The target is a 2'-5' RNA ligase from Eubacteriales, possibly a single domain of the full protein. Its site combines an exposed β-strand edge, a neighboring helix and nearby loops.

Target sequence: MADKALYVLAGYDDKTEAYLSGIQDKLYSLGFSGFHTKNIPMHITLGSFPCDKEEELKKLVRKTAYEVSAFDVTVNHVGIFGGAQVLFAAPDVSHDLLSLKERFGDSTNWTAHTTFLIDAPEVIYKALPHVMEDFSTFGGKITSLHLYEFFPTRHILAVNLKDSQTKSNPMDKR

Starting binder, a 70-residue minibinder: RVYLFRVDEDYTIYVIDLDTGSVMFVKAKNKKDKKKKVLELVELLKEAAAEADDDDDGDGVSFNIIFNFN

Predicted complex (target, then binder):
Amino acid sequence: MADKALYVLAGYDDKTEAYLSGIQDKLYSLGFSGFHTKNIPMHITLGSFPCDKEEELKKLVRKTAYEVSAFDVTVNHVGIFGGAQVLFAAPDVSHDLLSLKERFGDSTNWTAHTTFLIDAPEVIYKALPHVMEDFSTFGGKITSLHLYEFFPTRHILAVNLKDSQTKSNPMDKR
Amino acid sequence: RVYLFRVDEDYTIYVIDLDTGSVMFVKAKNKKDKKKKVLELVELLKEAAAEADDDDDGDGVSFNIIFNFN
Repeated sequence: MADKALYVLAGYDDKTEAYLSGIQDKLYSLGFSGFHTKNIPMHITLGSFPCDKEEELKKLVRKTAYEVSAFDVTVNHVGIFGGAQVLFAAPDVSHDLLSLKERFGDSTNWTAHTTFLIDAPEVIYKALPHVMEDFSTFGGKITSLHLYEFFPTRHILAVNLKDSQTKSNPMDKR
Repeated sequence: RVYLFRVDEDYTIYVIDLDTGSVMFVKAKNKKDKKKKVLELVELLKEAAAEADDDDDGDGVSFNIIFNFN
């Protein structure tokens, strides 16, 4: 019995989303399709939970978004998991990222990642060079939290992190 | 197993095996050579996976892999 579950996701700003989803969209245009990656925005999974925790998680997500400011990430690696079944981008580990993760569970042995493709190993090995061709170190930003139920997909909550809405850079206004 | 890949501005390709902590690098001369080197690295990883594959559980993707792969 593969049960539905609740997922807390960290979301990116529009610039980071466009960069990562552009790489993913190139894979789709080349004929890669994978499993379960289409029509979900690029994200970092912070935790999964039983469905009976929905109200508790809504409160936790809202509280976290009130307390945690949007923060920068350096997305600087491409990676593969397991028997090469997952192809992903990974940020550097930072105090801000680990602190956010710890609000939703233990970060020991956690590898922060944003999935491009999930497929059989032979497919992942074919896709990897295409991602490497377009990928370079990218300065990104985490700006939101999301609560989802999968599957079927239900987007329960989206909340901006603190200060994600006040990001006019005074120096750029000259 | 978790492999990470990074390419620096000078076309040095780093491959990091997170399970062992090993770091390997290969220098490429230019963008064309980088593409060649990446393809060669992919073949090495496929060969390494084949040699370890006698009891590896690389079958089937569960929903948990999508969101909880760690």

At the start, the backbone of binder Y3 and F5 pairs with target I80 and V78, while the binder's first helix lies against target Y125, L128, P129 and M132. Its second helix reaches target Y7, F81 and V86. All structures and outcomes here are computed by a model, not measured in an assay. Each round edits the parent, the best design so far.

Round 1 tries V61I/I65N, which is predicted to be beneficial. In a binder loop, V61 only grazes target Q85, whereas the longer isoleucine rests against it. In the second helix, I65 had leaned on target V86, and asparagine finds no lasting partner. The added reach at 61 may outweigh that loss, but the two effects cannot be separated. Both edits enter the parent.

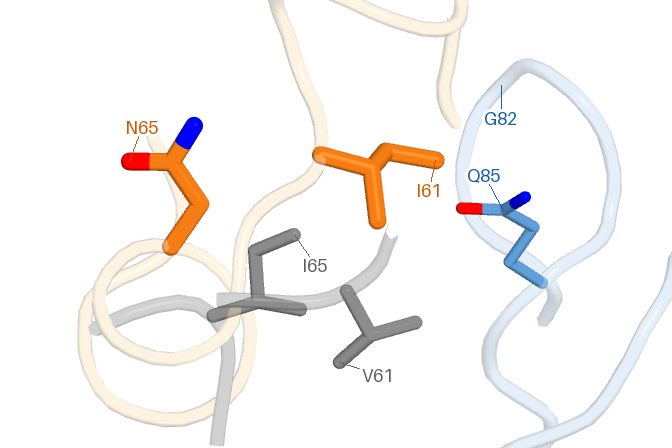
V61I/I65N near target G82 and Q85, with the old binder laid onto the new pose, old side chains in gray, new ones in orange and target residues in blue. In every panel, a dashed line is a polar contact in that particular model; the text follows the consensus of the predictions, so the two can differ.

In round 2, F69S is predicted to be neutral. The phenylalanine, in the binder's second helix, sits against target F81, V86 and H113, while the small, polar serine meets W110 instead. The ring's contacts appear dispensable, or else the new one compensates. The parent keeps F69.

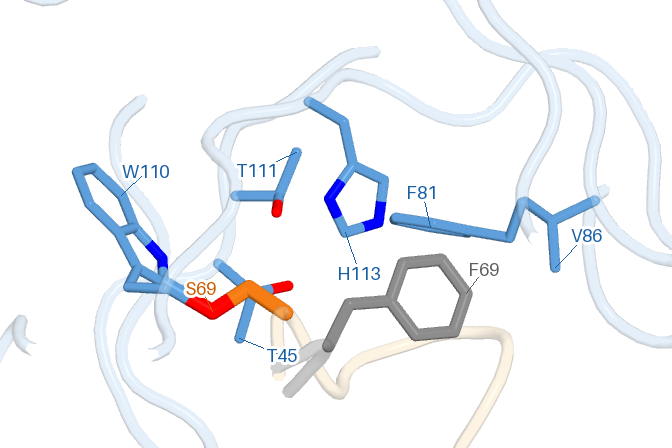
F69S with target F81, V86, W110 and H113.

Round 3 brings I16L/N64D, and the pair is expected to hurt. Binder I16, in the second strand, brushes target H77, and N64, in the second helix, brushes target A2. Neither replacement holds a steady contact. The pose shifts, binder R6 loses its contact with target N76 and its hydrogen bond to H77, and binder F69 leaves target F81. The cost may lie in this wider movement, and neither edit is kept.

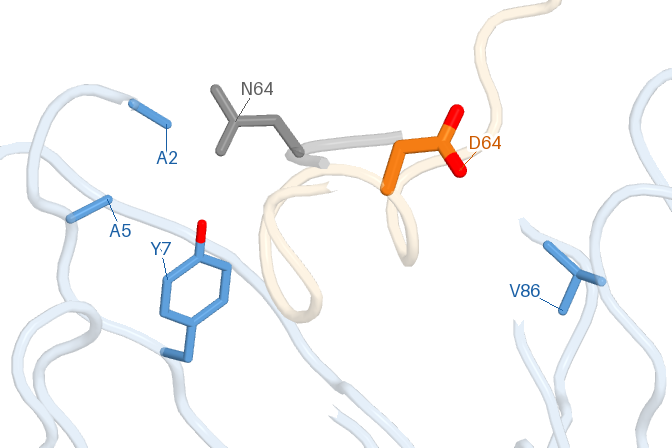
N64D with target A2, A5, Y7 and V86.

F67V, in round 4, is predicted to be harmless, though no improvement. At this second-helix position, valine lies against target Y7 just as phenylalanine does. A smaller hydrophobic side chain seems sufficient for that contact. F67 stays.

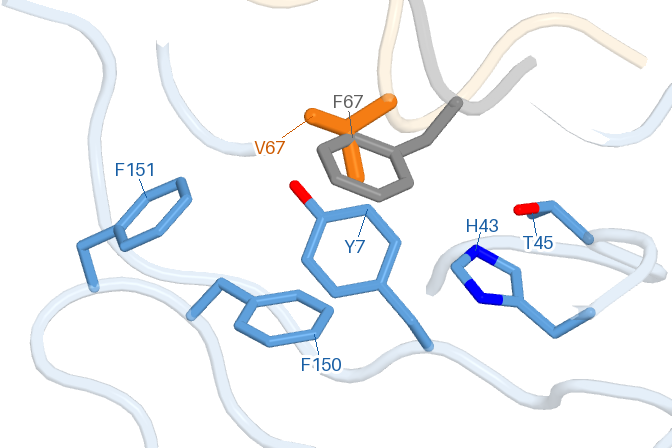
F67V with target Y7, F150 and F151.

Round 5 tests N64L, with a predicted effect that is neutral. The asparagine's faint touch on target A2 disappears, and leucine settles on no target residue, although binder F63 now meets target Q85. A hydrophobic side chain probably offers little where it has nothing to cover. The parent is unchanged.

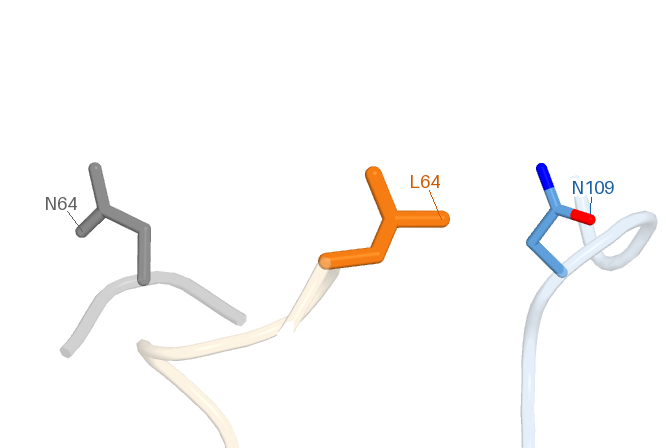
N64L near target N109, with the old binder laid onto the new pose.

For round 6, R1N/V38Q is predicted to be harmful. At the binder's N-terminus, arginine and asparagine both skim target I80, F81 and G82. In the first helix, V38 covers target P129 and M132, but glutamine retains only M132, and binder F5 loses its side-chain contact with target V78. A polar amide on this nonpolar patch is a plausible cause, though V38Q is not tested alone. Both edits are dropped.

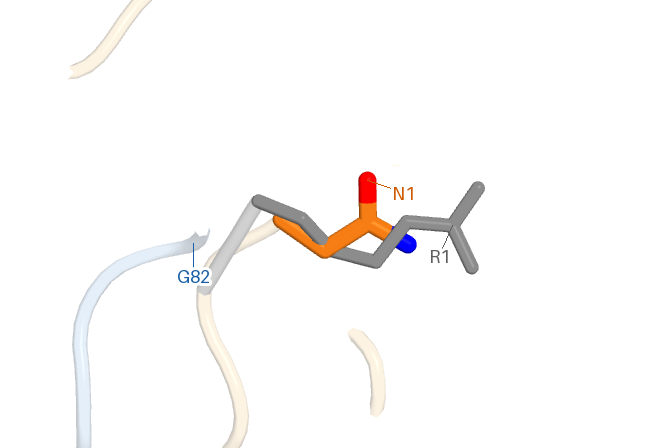
R1N beside target G82.

Round 7 makes F5L, which is expected to help. This residue in the binder's first strand keeps its backbone hydrogen bond to target V78. Phenylalanine's side chain touches target V78, I80, L128 and M132, whereas leucine's touches just L128 and M132. Since contacts are lost, they do not explain the gain, but the smaller side chain may sit more comfortably between the target's strand and helix. F5L joins the parent.

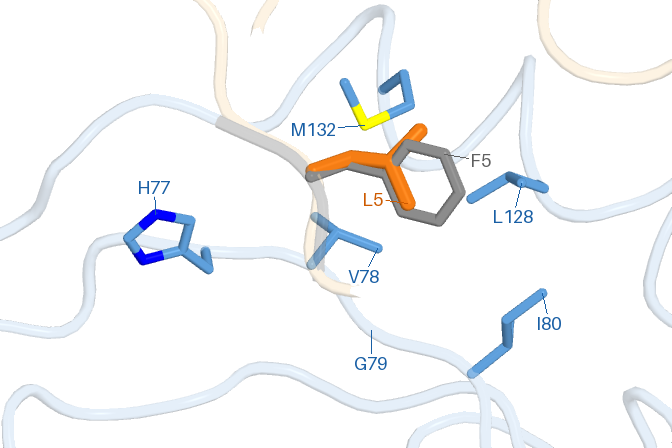
F5L with target V78, I80, L128 and M132.

In round 8, K35Y is predicted to be deleterious. The lysine, in the binder's first helix, has no regular partner on the target, and tyrosine reaches target P129. The pose shifts as well: binder F69 picks up target H36 and F150, while binder I66 and F67 lose target I118 and F151, respectively. The new ring contact apparently fails to pay for the rearrangement, and K35 is retained.

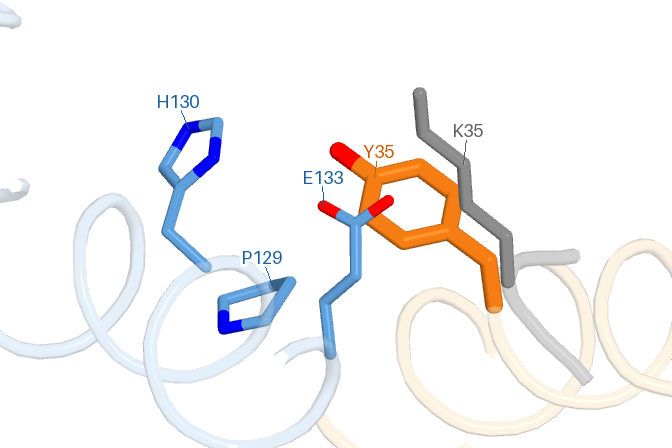
K35Y with target P129, H130 and E133.

V42L, in round 9, is expected to hurt badly. Valine in the binder's first helix nestles against target Y125, L128 and P129, and leucine touches the same residues. Binder F69 even gains a backbone hydrogen bond to target T45. The contacts alone do not account for the drop, but a longer, differently branched side chain may fit poorly between the helices. The edit is discarded.

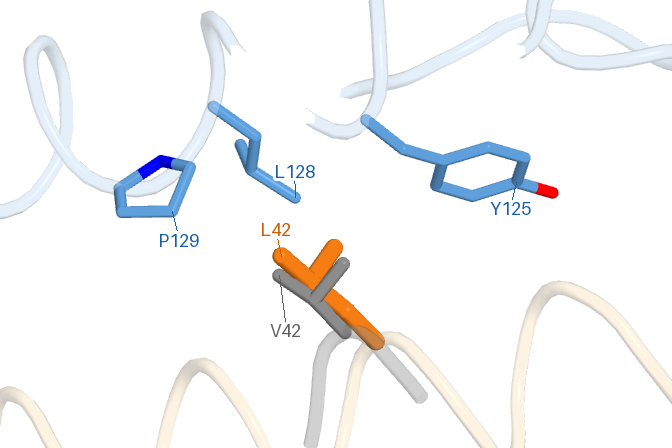
V42L against target Y125, L128 and P129.

Round 10 turns to R1G, predicted to be neutral. In the parent, binder R1 forms a backbone hydrogen bond with target G82, while glycine makes only glancing contact with I80, F81 and G82. Neither that bond nor the charged side chain seems to matter much at the end of the chain. This also hints that V38Q was the costly edit in round 6. R1 remains.

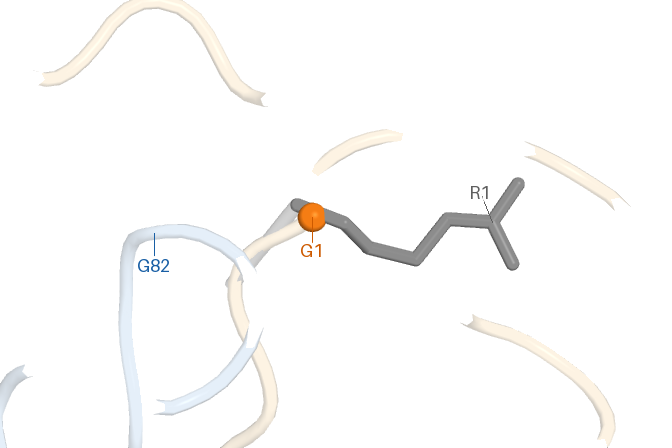
R1G beside target G82.

The round 11 edit, Y3N, is predicted to be harmful. Both residues, in the binder's first strand, make a backbone hydrogen bond with target I80 and rest against it, so the partner is unchanged. Tyrosine probably covers the isoleucine better than a short polar amide can, and it is generally better suited to a β-strand. The parent keeps Y3.

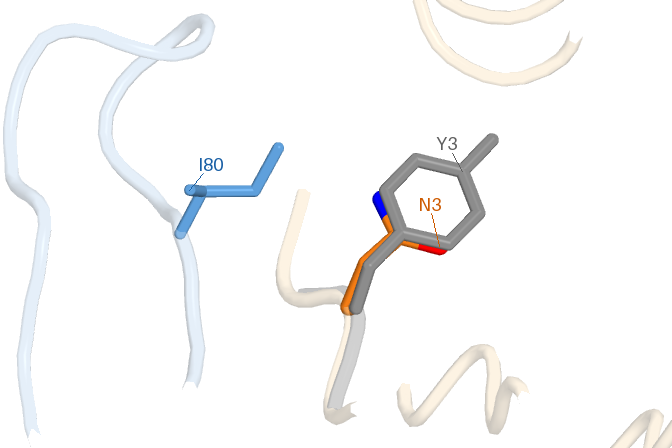
Y3N with target I80.

In round 12, V42W is predicted to be strongly deleterious. Where the binder's valine sat against target Y125, L128 and P129, tryptophan leaves the model without a reliable binding arrangement, so no new contacts can be read. The bulky indole is likely too large for the space, consistent with the leucine result. It is not carried forward.

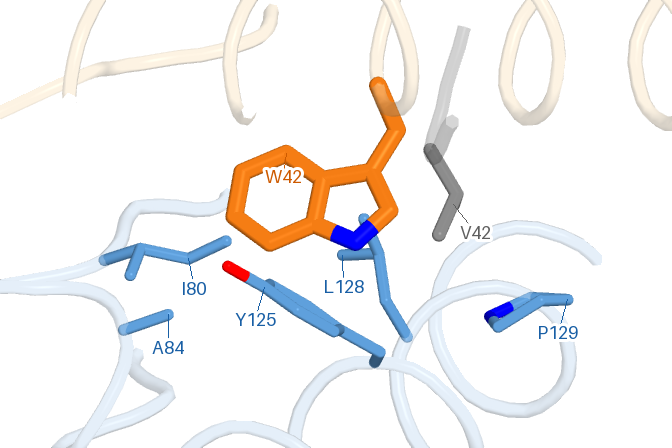
V42W with target I80, Y125, L128 and P129.

Round 13 tries V42A, and it is expected to hurt severely. Alanine loses target P129 and scarcely reaches Y125 and L128. Binder L45 now leans on target Y125, without making up the loss. With both larger and smaller residues faring much worse, the inference is that this spot needs a close match to valine's size and shape. V42 stays.

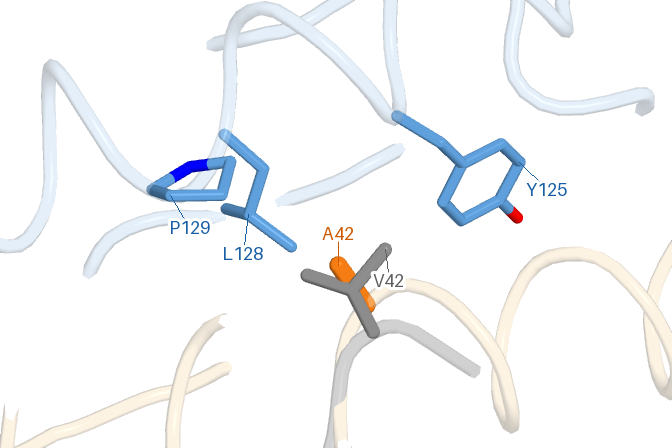
V42A with target Y125, L128 and P129.

L45W/N68G, in round 14, is predicted to be very harmful. In the binder's first helix, tryptophan presses on target I80, Y125 and L128, which leucine only grazed. In the second helix, glycine trades asparagine's light touches on target Y7 and S48 for equally light ones on F81 and H113.

The pose shifts, bringing binder K31 and K35 against target E133 and P129, and letting binder K34 hydrogen-bond to the backbone of target M132. Meanwhile, binder V42 loses target L128 and P129, and binder R6 loses its hydrogen bond to target H77. Tryptophan may wedge V42 away, and glycine may loosen its helix, but neither is isolated. Both are rejected.

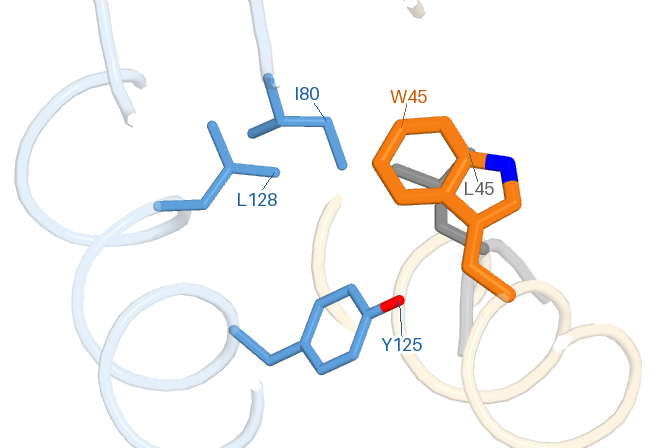
L45W with target I80, Y125 and L128.

In round 15, L5Y/F67K is predicted to be highly deleterious. In the parent, binder L5 pairs with target V78 and contacts L128 and M132, while binder F67 lies against target Y7 and F151. The variant yields no trustworthy placement on the target. Tyrosine could bury a hydroxyl in a nonpolar groove that tolerated phenylalanine, and lysine puts a charge where only hydrophobic residues have been tried. Either could be responsible, and the parent stands.

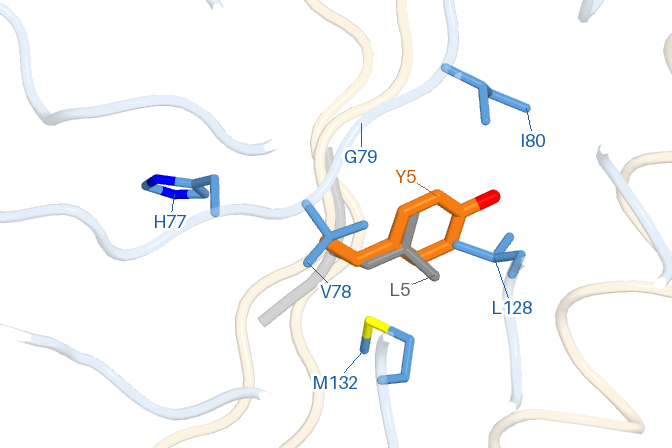
L5Y with target V78, I80, L128 and M132.

Round 16 combines V7P/F69Y, predicted to be helpful. In the binder's first strand, V7 lightly touches target M132, whereas proline sits against target F135, a common pairing of proline with an aromatic ring. Binder F69 contacts target F81, and tyrosine keeps this while adding V86 and hydrogen bonds involving backbone atoms with target H113 and T115. Binder I13 also gains target M132, though binder R6 loses its hydrogen bond to target H77. Either edit could supply the benefit, and both are kept.

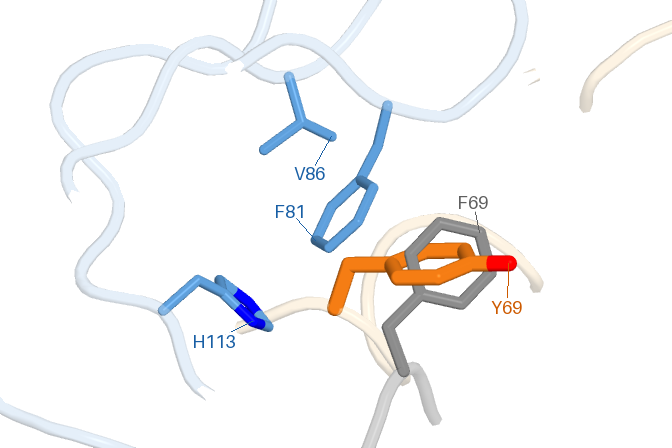
F69Y with target F81, V86 and H113.

The best design overall carries F5L/V7P/V61I/I65N/F69Y. It is predicted to be far better than the start, with a confidently modelled interface.

Final binder: RVYLLRPDEDYTIYVIDLDTGSVMFVKAKNKKDKKKKVLELVELLKEAAAEADDDDDGDGISFNNIFNYN

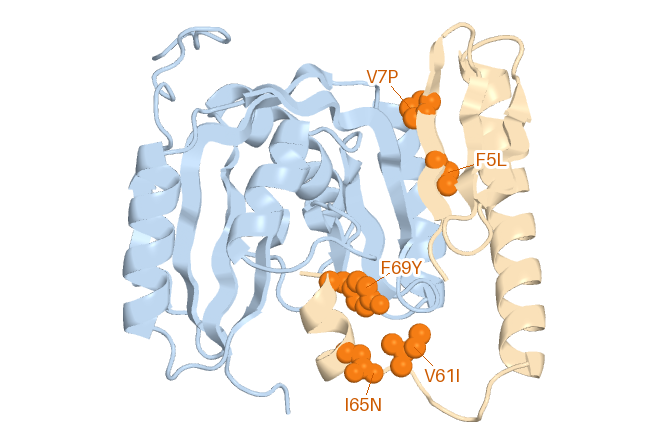
The whole final complex, with the target in pale blue, the binder in pale orange and side chains that differ from the start as orange spheres.

For this target, the predictions favor a binder strand paired with target V78 and I80, beside a helix fitted closely to target Y125, L128, P129 and M132. On the binder's strand, they prefer tyrosine to asparagine at 3, and leucine to phenylalanine at 5. On its helix, they strongly favor valine at 42 over alanine, leucine or tryptophan, and probably a nonpolar residue at 38. Proline at 7 with tyrosine at 69, and isoleucine at 61 with asparagine at 65, are favored as pairs. Binder positions 1, 64, 67 and 69 each tolerate a substantial substitution, suggesting that they carry less of the interface.

The predictions argue against changing the size of binder residue 42, against bulky aromatics at 35 and possibly 45, and, more tentatively, against polar groups at 5 and 38 or a charge at 67. Added contacts are not enough when they displace the binder, and a snug fit along the target's strand and helix appears to matter more.